Editing an antibody Fv against a helix-turn-helix protein

The target was a helix-turn-helix domain-containing protein from Arcobacteraceae: MNEPNDKFIKIDEIVEITGIGKTKVNELIAKGKLIKPIIIEGFNNRLFSYNELQDWIEAQKQKRSKTA

The starting antibody Fv, numbered sequentially along each chain: VH: QVQLQQSGPELVRPGVSVKISCKGSGYTSTYEITHWVKQSHAESLEWIGVILLVDGMTNYNQKFKDKATMTVDISSSTAYLELARLTSEDSAIYYCARRELSDYSHLYWGQGTLVTVSS VL: DIVMTQTPKFLLVSAGDKVTITCKASQSIDNYLTWYQQKPGQSPKLLIYYASSRAAGVPDRFTGSGYGTDFTFTISTVQAEDLAVYFCQQSFQAPLTFGGGTKVEIK

In silico complex, binder last:
Amino acid sequence: MNEPNDKFIKIDEIVEITGIGKTKVNELIAKGKLIKPIIIEGFNNRLFSYNELQDWIEAQKQKRSKTA
Amino acid sequence: QVQLQQSGPELVRPGVSVKISCKGSGYTSTYEITHWVKQSHAESLEWIGVILLVDGMTNYNQKFKDKATMTVDISSSTAYLELARLTSEDSAIYYCARRELSDYSHLYWGQGTLVTVSS
Amino acid sequence: DIVMTQTPKFLLVSAGDKVTITCKASQSIDNYLTWYQQKPGQSPKLLIYYASSRAAGVPDRFTGSGYGTDFTFTISTVQAEDLAVYFCQQSFQAPLTFGGGTKVEIK
Repeated sequence: MNEPNDKFIKIDEIVEITGIGKTKVNELIAKGKLIKPIIIEGFNNRLFSYNELQDWIEAQKQKRSKTA
Repeated sequence: QVQLQQSGPELVRPGVSVKISCKGSGYTSTYEITHWVKQSHAESLEWIGVILLVDGMTNYNQKFKDKATMTVDISSSTAYLELARLTSEDSAIYYCARRELSDYSHLYWGQGTLVTVSS
Repeated sequence: DIVMTQTPKFLLVSAGDKVTITCKASQSIDNYLTWYQQKPGQSPKLLIYYASSRAAGVPDRFTGSGYGTDFTFTISTVQAEDLAVYFCQQSFQAPLTFGGGTKVEIK
């Protein structure tokens, strides 16, 4: 049982999950301040790990906890 | 070592469908992709598409979009290729090829499945 | 679609000869170029990925080079067991496309 509980998502799903506008999402990705796109042979769209996005979200929550 | 076993040869009449399987027999990661490739002649290879084992996401060669359907069964490490409304043009050897996304130095091929469409 | 033009179509060589096969892409594919070997009656086998990296277990007589549109595959000293059809394939952009193959025969 080593199956990761992950899936690949596209940028529009990042927008939906985070609520951050697409332009800002693209800016954060380009600056390396969000998760990195994954290039997978045979796919033309940028793909992203759902679990990596969740880890990024958790990291942002931890910043808030430290200031609260 | 990953080994891929494809289902046996198919001899069918025009108009029917076939479903080819490609089963992995080693340790399997959900971070694998499976390509399907058609070989009509010794020097004619065509990419049908790719499927992700983790979530079944696909991308098809437009040429095969209305001909081929790729699916996966994660629990059995099996990829499937269904070919619809077969004609003599579909007679070929069909291969699966599987790769772990973290290791491009390996690409594992199934033994091929011969599909013959006879009149 | 990216067209891969592979030359020559056929080579008849002697054991010990150098074999050179070229593959030209209709647009830049950076280094996303793969070389396969298919021996008679067998599945294709990965030899070279990313234009120049040898796959696991591939002898060093097999080399690849190139970037952009022009790629070269070389067998430095061909052996009898190298009788096969060789294919290039680009993986820069879907649909992934193959060259037309080069049949290498050893006399």

All structures here were computer models, and the effects on binding were predicted from them, not measured.

The first candidate carried heavy-chain E32Q, at a CDR-H1 glutamate with no steady target contact. Predicted affinity was higher, and this became the working design. The glutamine made no steady contact either, although heavy-chain V54 now touched target D6. Removing a negative charge may have eased the approach to the target's acidic E3 and D6, but the contacts alone did not settle the reason.

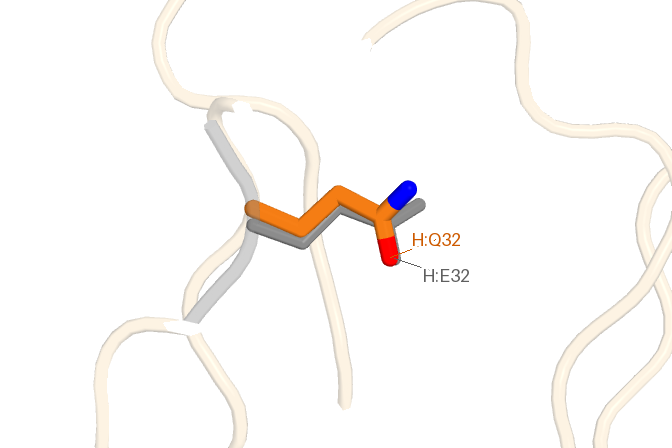
Heavy-chain E32Q is shown with the old side chain gray and the new one orange; target residues, blue in the close-ups, are too distant to appear here. Here and below, any dashes link polar atoms that lie close in one sampled model; the description keeps to bonds found in a majority of the models.

Heavy-chain M57A shortened a CDR-H2 methionine that lay against target F8, F43 and L47. By the model, this candidate was less likely to bind than the working design. Alanine reached only F43, and heavy-chain V54 lost target F8. A long nonpolar side chain was probably needed to cover this hydrophobic patch.

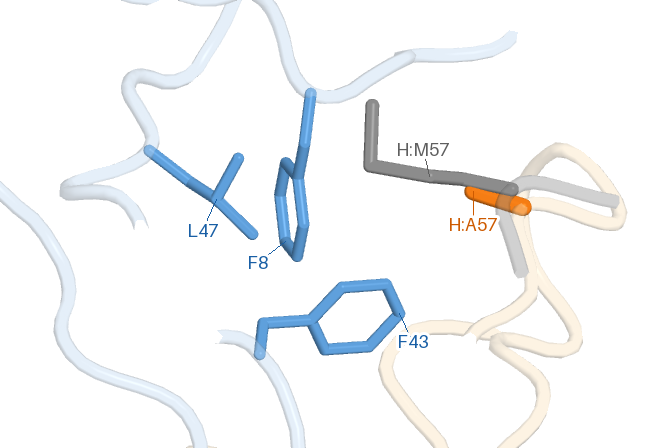
Heavy-chain M57A is shown with target F8, F43 and L47.

In CDR-L3, light-chain A94I replaced an alanine that touched target G42 and hydrogen-bonded through its own backbone to target N44. The edit was expected to hurt. Isoleucine touched both residues, but the hydrogen bond was gone, perhaps because the branched side chain held the loops apart.

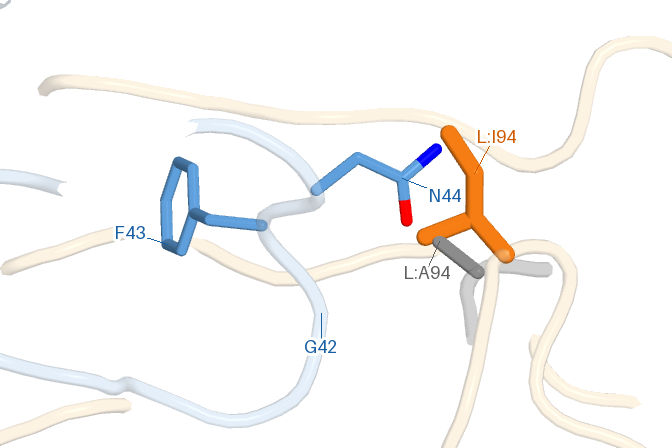
Light-chain A94I is shown with target G42, F43 and N44.

Heavy-chain N59D put a charge on a CDR-H2 position where asparagine hydrogen-bonded to the backbone of target G42 and rested against F43. Predicted affinity fell. Aspartate kept F43 and bonded to the target's N44 backbone instead. Heavy-chain M57 gained target K10, while target D6 lost its hydrogen bond from heavy-chain Y31 and its contact with heavy-chain V54. An acid may have been poorly suited to a target loop already carrying E41.

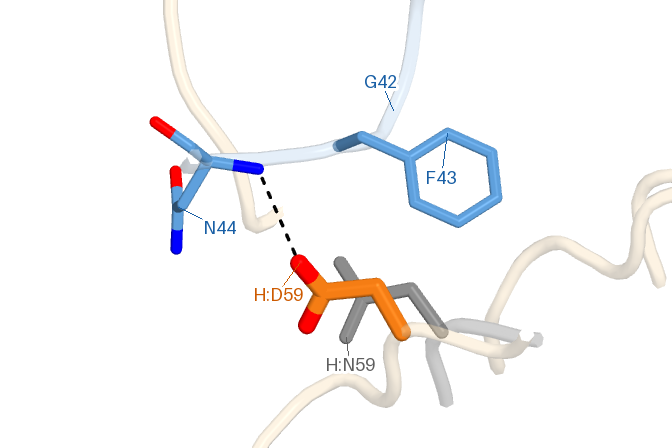
Heavy-chain N59D is shown with target G42, F43 and N44.

Heavy-chain N59R gave the opposite charge to that same neighbor of target G42 and F43. Predicted affinity was about unchanged, and asparagine stayed. Arginine lay along target G42, F43 and N44 without the hydrogen bond; light-chain L96 gained target E41, and heavy-chain V54 lost target F8. The bond to G42 therefore seemed replaceable, possibly by broader contact with the loop.

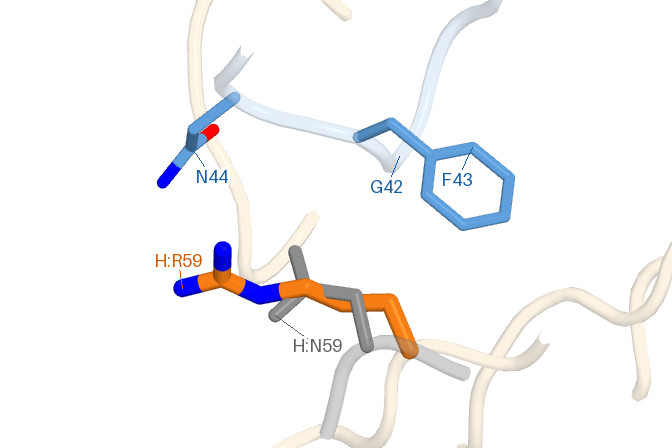
Heavy-chain N59R is shown with target G42, F43 and N44.

Heavy-chain Y104Q removed a CDR-H3 aromatic ring that leaned on target E41. The model rated this candidate about as likely to bind as the working design, and it was not adopted. Glutamine only grazed E41, suggesting that the ring's contact had contributed little.

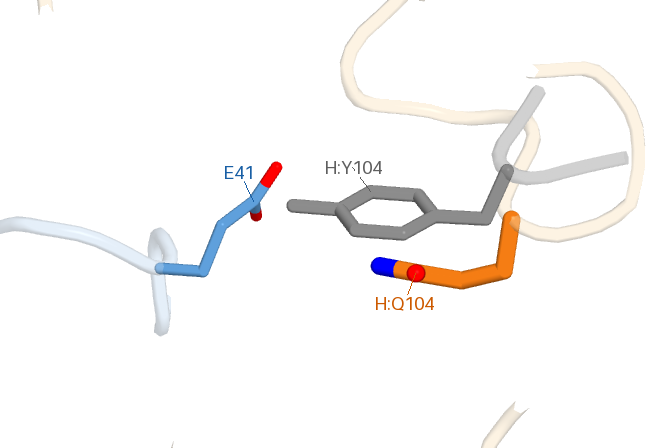
Heavy-chain Y104Q is shown with target E41.

Heavy-chain D55Y replaced a CDR-H2 aspartate that sat against target K7 and hydrogen-bonded to the backbone of F8. Predicted affinity was lower. Tyrosine still touched K7 but bonded to the target's D6 backbone instead. Heavy-chain V54 gained target P4, while heavy-chain Y31 lost its hold on target D6 and F8. The large ring probably shifted this stretch of the target away from its earlier partners.

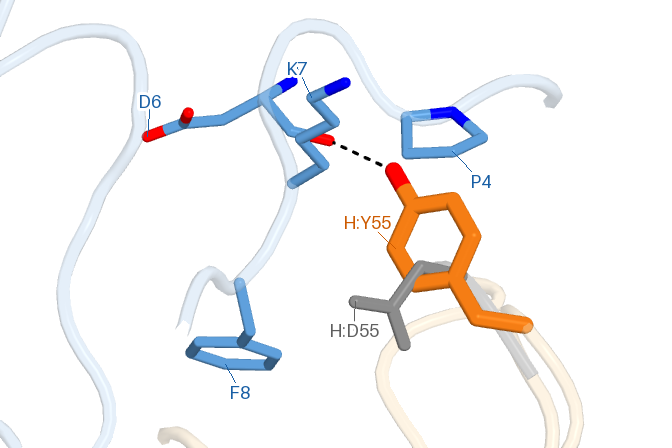
Heavy-chain D55Y is shown with target P4, D6, K7 and F8.

Light-chain Q93S shortened a CDR-L3 glutamine that only brushed target N44. The edit was expected neither to help nor to hurt, and was left out. Serine was just as marginal a neighbor of N44, so neither side chain appeared to do much at the interface.

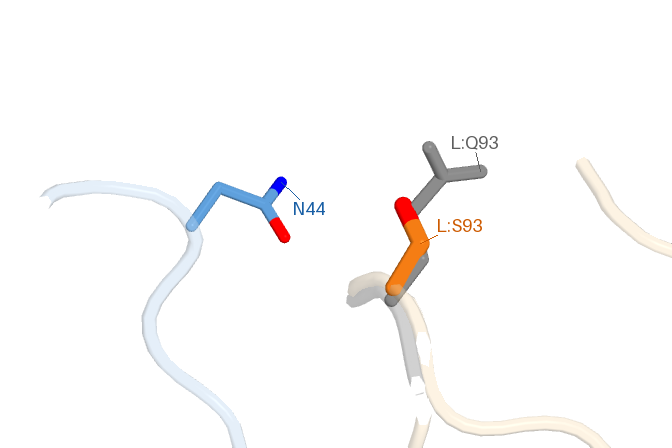
Light-chain Q93S is shown with target N44.

In CDR-H1, heavy-chain Y31N replaced a tyrosine that hydrogen-bonded to target D6 and lay against both D6 and F8. This candidate was less likely to bind, by the model. Asparagine made no steady target contact, and heavy-chain V54 lost D6 as well. Although able to form hydrogen bonds, asparagine probably lacked the reach.

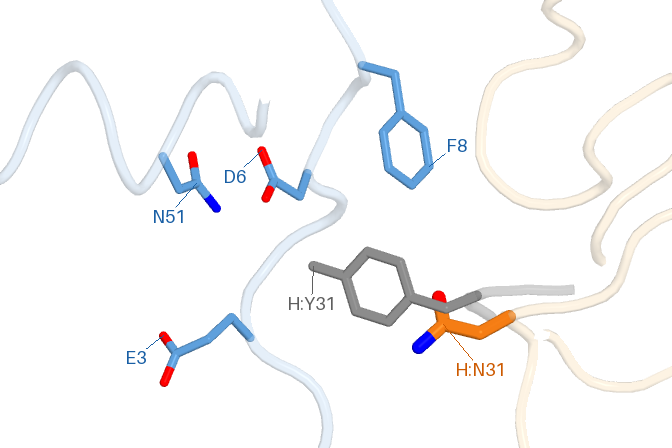
Heavy-chain Y31N is shown with target E3, D6, F8 and N51.

Heavy-chain Y31L put an aliphatic side chain in place of the same tyrosine beside target D6 and F8. Predicted affinity dropped. Leucine kept F8, but neither it nor heavy-chain V54 held D6. Hydrophobic contact alone apparently could not replace a ring that also offered a hydrogen bond.

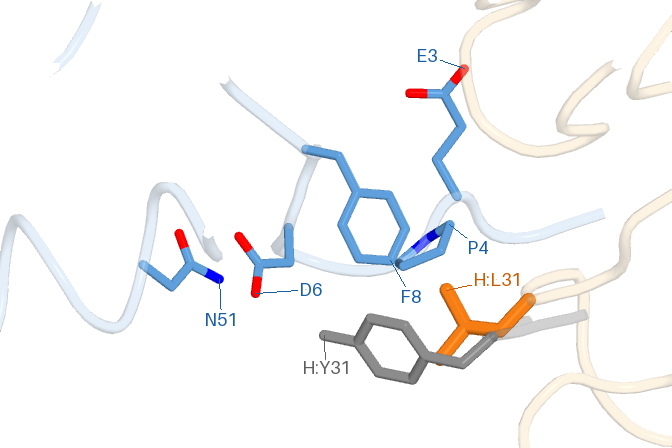
Heavy-chain Y31L is shown with target E3, P4, D6, F8 and N51.

Heavy-chain L52K changed a CDR-H2 leucine nestled among target F8, I40 and F43. The model made this candidate far less likely to bind. Lysine retained only F43, and heavy-chain Y31 came away from target D6 and F8, while light-chain Y32 and F92 picked up target I39. The cost of burying a charge among nonpolar side chains probably pushed the complex into a different pose.

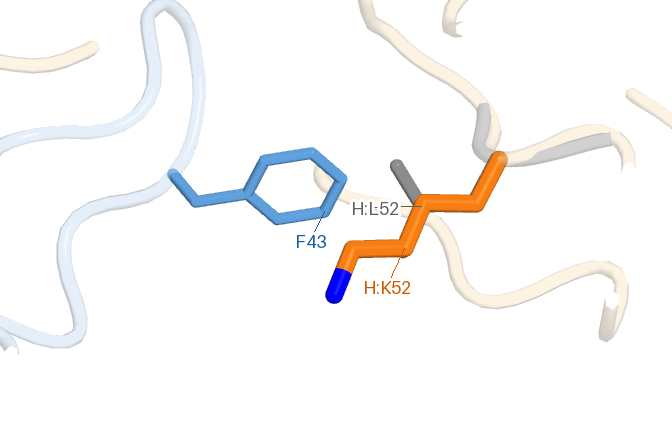
Heavy-chain L52K is shown with target F43, with the old binder laid onto the new pose.

Heavy-chain Y31F removed just the hydroxyl from the tyrosine that engaged target D6 and F8. The edit was expected to hurt. Phenylalanine left both residues and touched target M1; heavy-chain V54 lost D6, and heavy-chain M57 gained target K10. Together with the asparagine and leucine results, this suggested that the position needed both the ring's reach and a hydroxyl to anchor it.

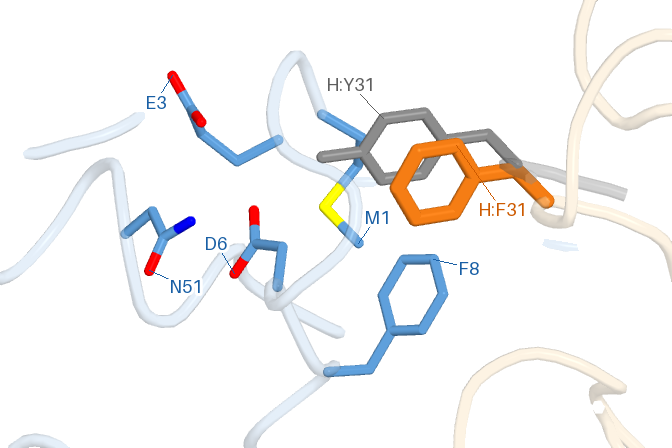
Heavy-chain Y31F is shown with target M1, E3, D6, F8 and N51.

Light-chain A94S added a hydroxyl to the alanine that met target G42 and N44. Predicted affinity came out lower. Serine preserved the backbone hydrogen bond to N44 but lost G42, the reverse of what isoleucine had done. A small nonpolar side chain seemed best able to maintain both interactions.

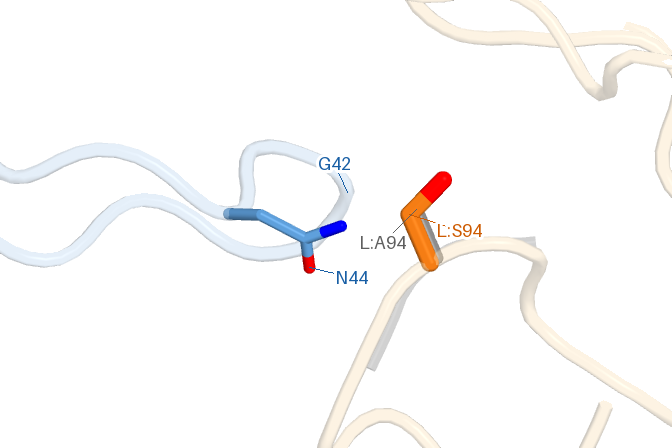
Light-chain A94S is shown with target G42 and N44.

Heavy-chain D55N neutralized the aspartate that touched target K7 and bonded to the F8 backbone. Predicted affinity was far lower. Asparagine made only glancing contact with F8; heavy-chain L52 lost target I40 and F43, and heavy-chain Y31 no longer lay snugly against target D6. Since both replacements lost the F8 hydrogen bond, the carboxylate probably served as an anchor, accepting that bond strongly and perhaps attracting K7.

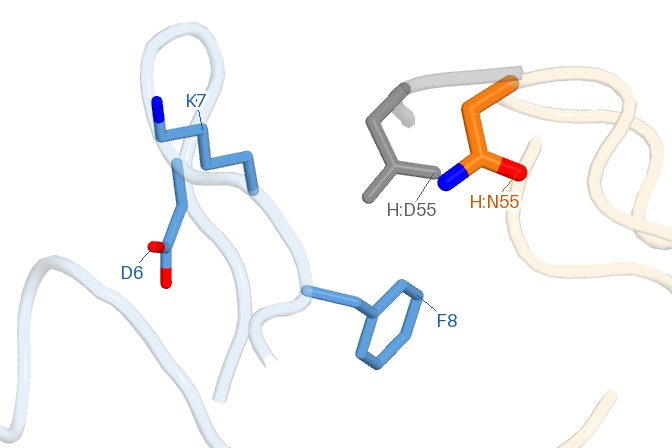
Heavy-chain D55N is shown with target D6, K7 and F8.

Heavy-chain T30V swapped a hydroxyl for a methyl on a CDR-H1 threonine that skimmed target P4. By the model, binding became less likely. Valine had no steady target contact, heavy-chain Y31 lost target D6 and F8, and heavy-chain M57 gained target K10. The effect was probably indirect, with threonine helping to position the neighboring tyrosine.

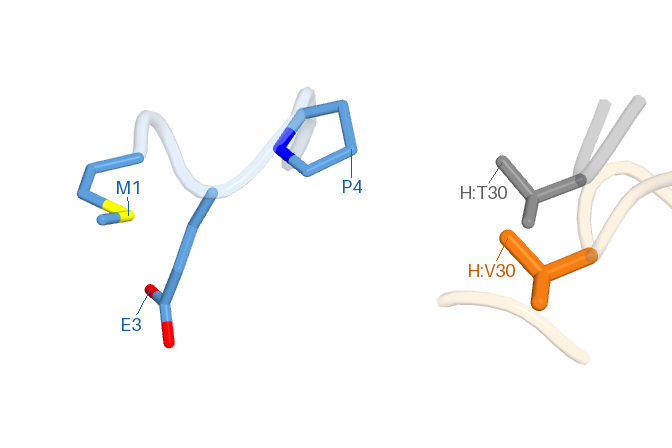
Heavy-chain T30V is shown with target M1, E3 and P4.

Light-chain S91R placed a long, basic side chain in CDR-L3, where serine had scarcely reached target E41. Predicted affinity rose, and the edit joined the working design. Arginine lay against E41 and formed a salt bridge with it, and light-chain L96 also gained contact with E41. Its length and charge likely let the light chain share a glutamate already held by heavy-chain H35 and R99.

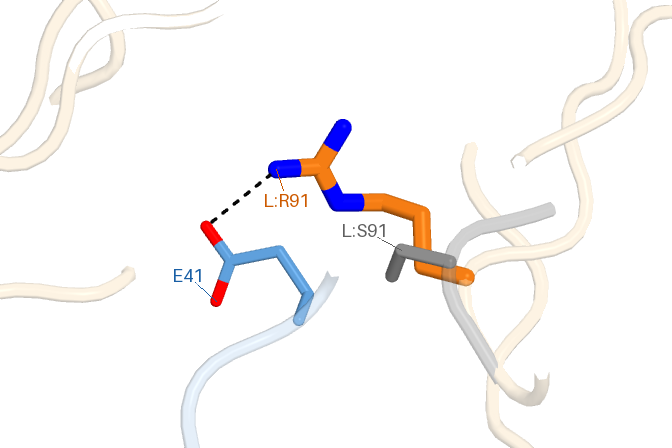
Light-chain S91R is shown with target E41.

The best design overall was heavy-chain E32Q + light-chain S91R. By the model it was far more likely to bind than the start, although confidence in its predicted interface was only moderate.

Its sequence: VH: QVQLQQSGPELVRPGVSVKISCKGSGYTSTYQITHWVKQSHAESLEWIGVILLVDGMTNYNQKFKDKATMTVDISSSTAYLELARLTSEDSAIYYCARRELSDYSHLYWGQGTLVTVSS VL: DIVMTQTPKFLLVSAGDKVTITCKASQSIDNYLTWYQQKPGQSPKLLIYYASSRAAGVPDRFTGSGYGTDFTFTISTVQAEDLAVYFCQQRFQAPLTFGGGTKVEIK

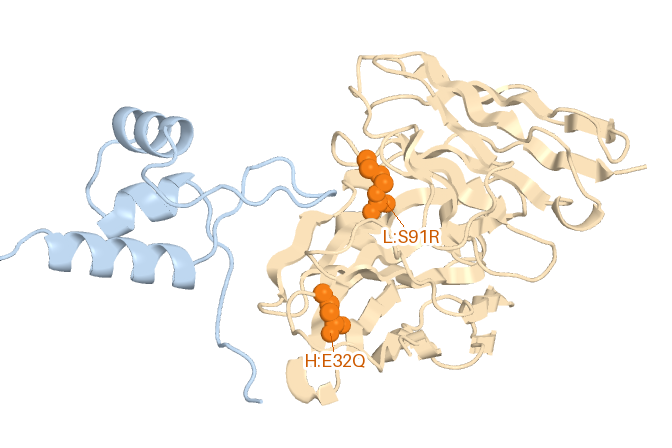
The whole final complex is shown with the target pale blue, the binder pale orange and the side chains that differ from the start as orange spheres.

The predictions favored a binder that met target E41 with positive charge and hydrogen bonding, from light-chain R91 and heavy-chain R99 and H35. They also favored nonpolar cover over target F8, I40, F43 and L47, with heavy-chain L52 and M57 supplying much of it. Along target D6 to F8, the preferences were specific: aspartate at heavy-chain 55, tyrosine at heavy-chain 31 and threonine beside it at 30, with neutral glutamine preferred to glutamate at 32. Against target G42 and N44, small, nonpolar alanine suited light-chain 94.

The edits to avoid, by the model, were above all lysine at heavy-chain 52 and asparagine at heavy-chain 55. It also disfavored a bulky ring at heavy-chain 55, trimming heavy-chain M57, an acid at heavy-chain 59, losing the hydroxyl at heavy-chain 30 or 31, and extra bulk or polarity at light-chain 94. Heavy-chain N59R, heavy-chain Y104Q and light-chain Q93S were each tolerated, marking where the predictions left some room for change.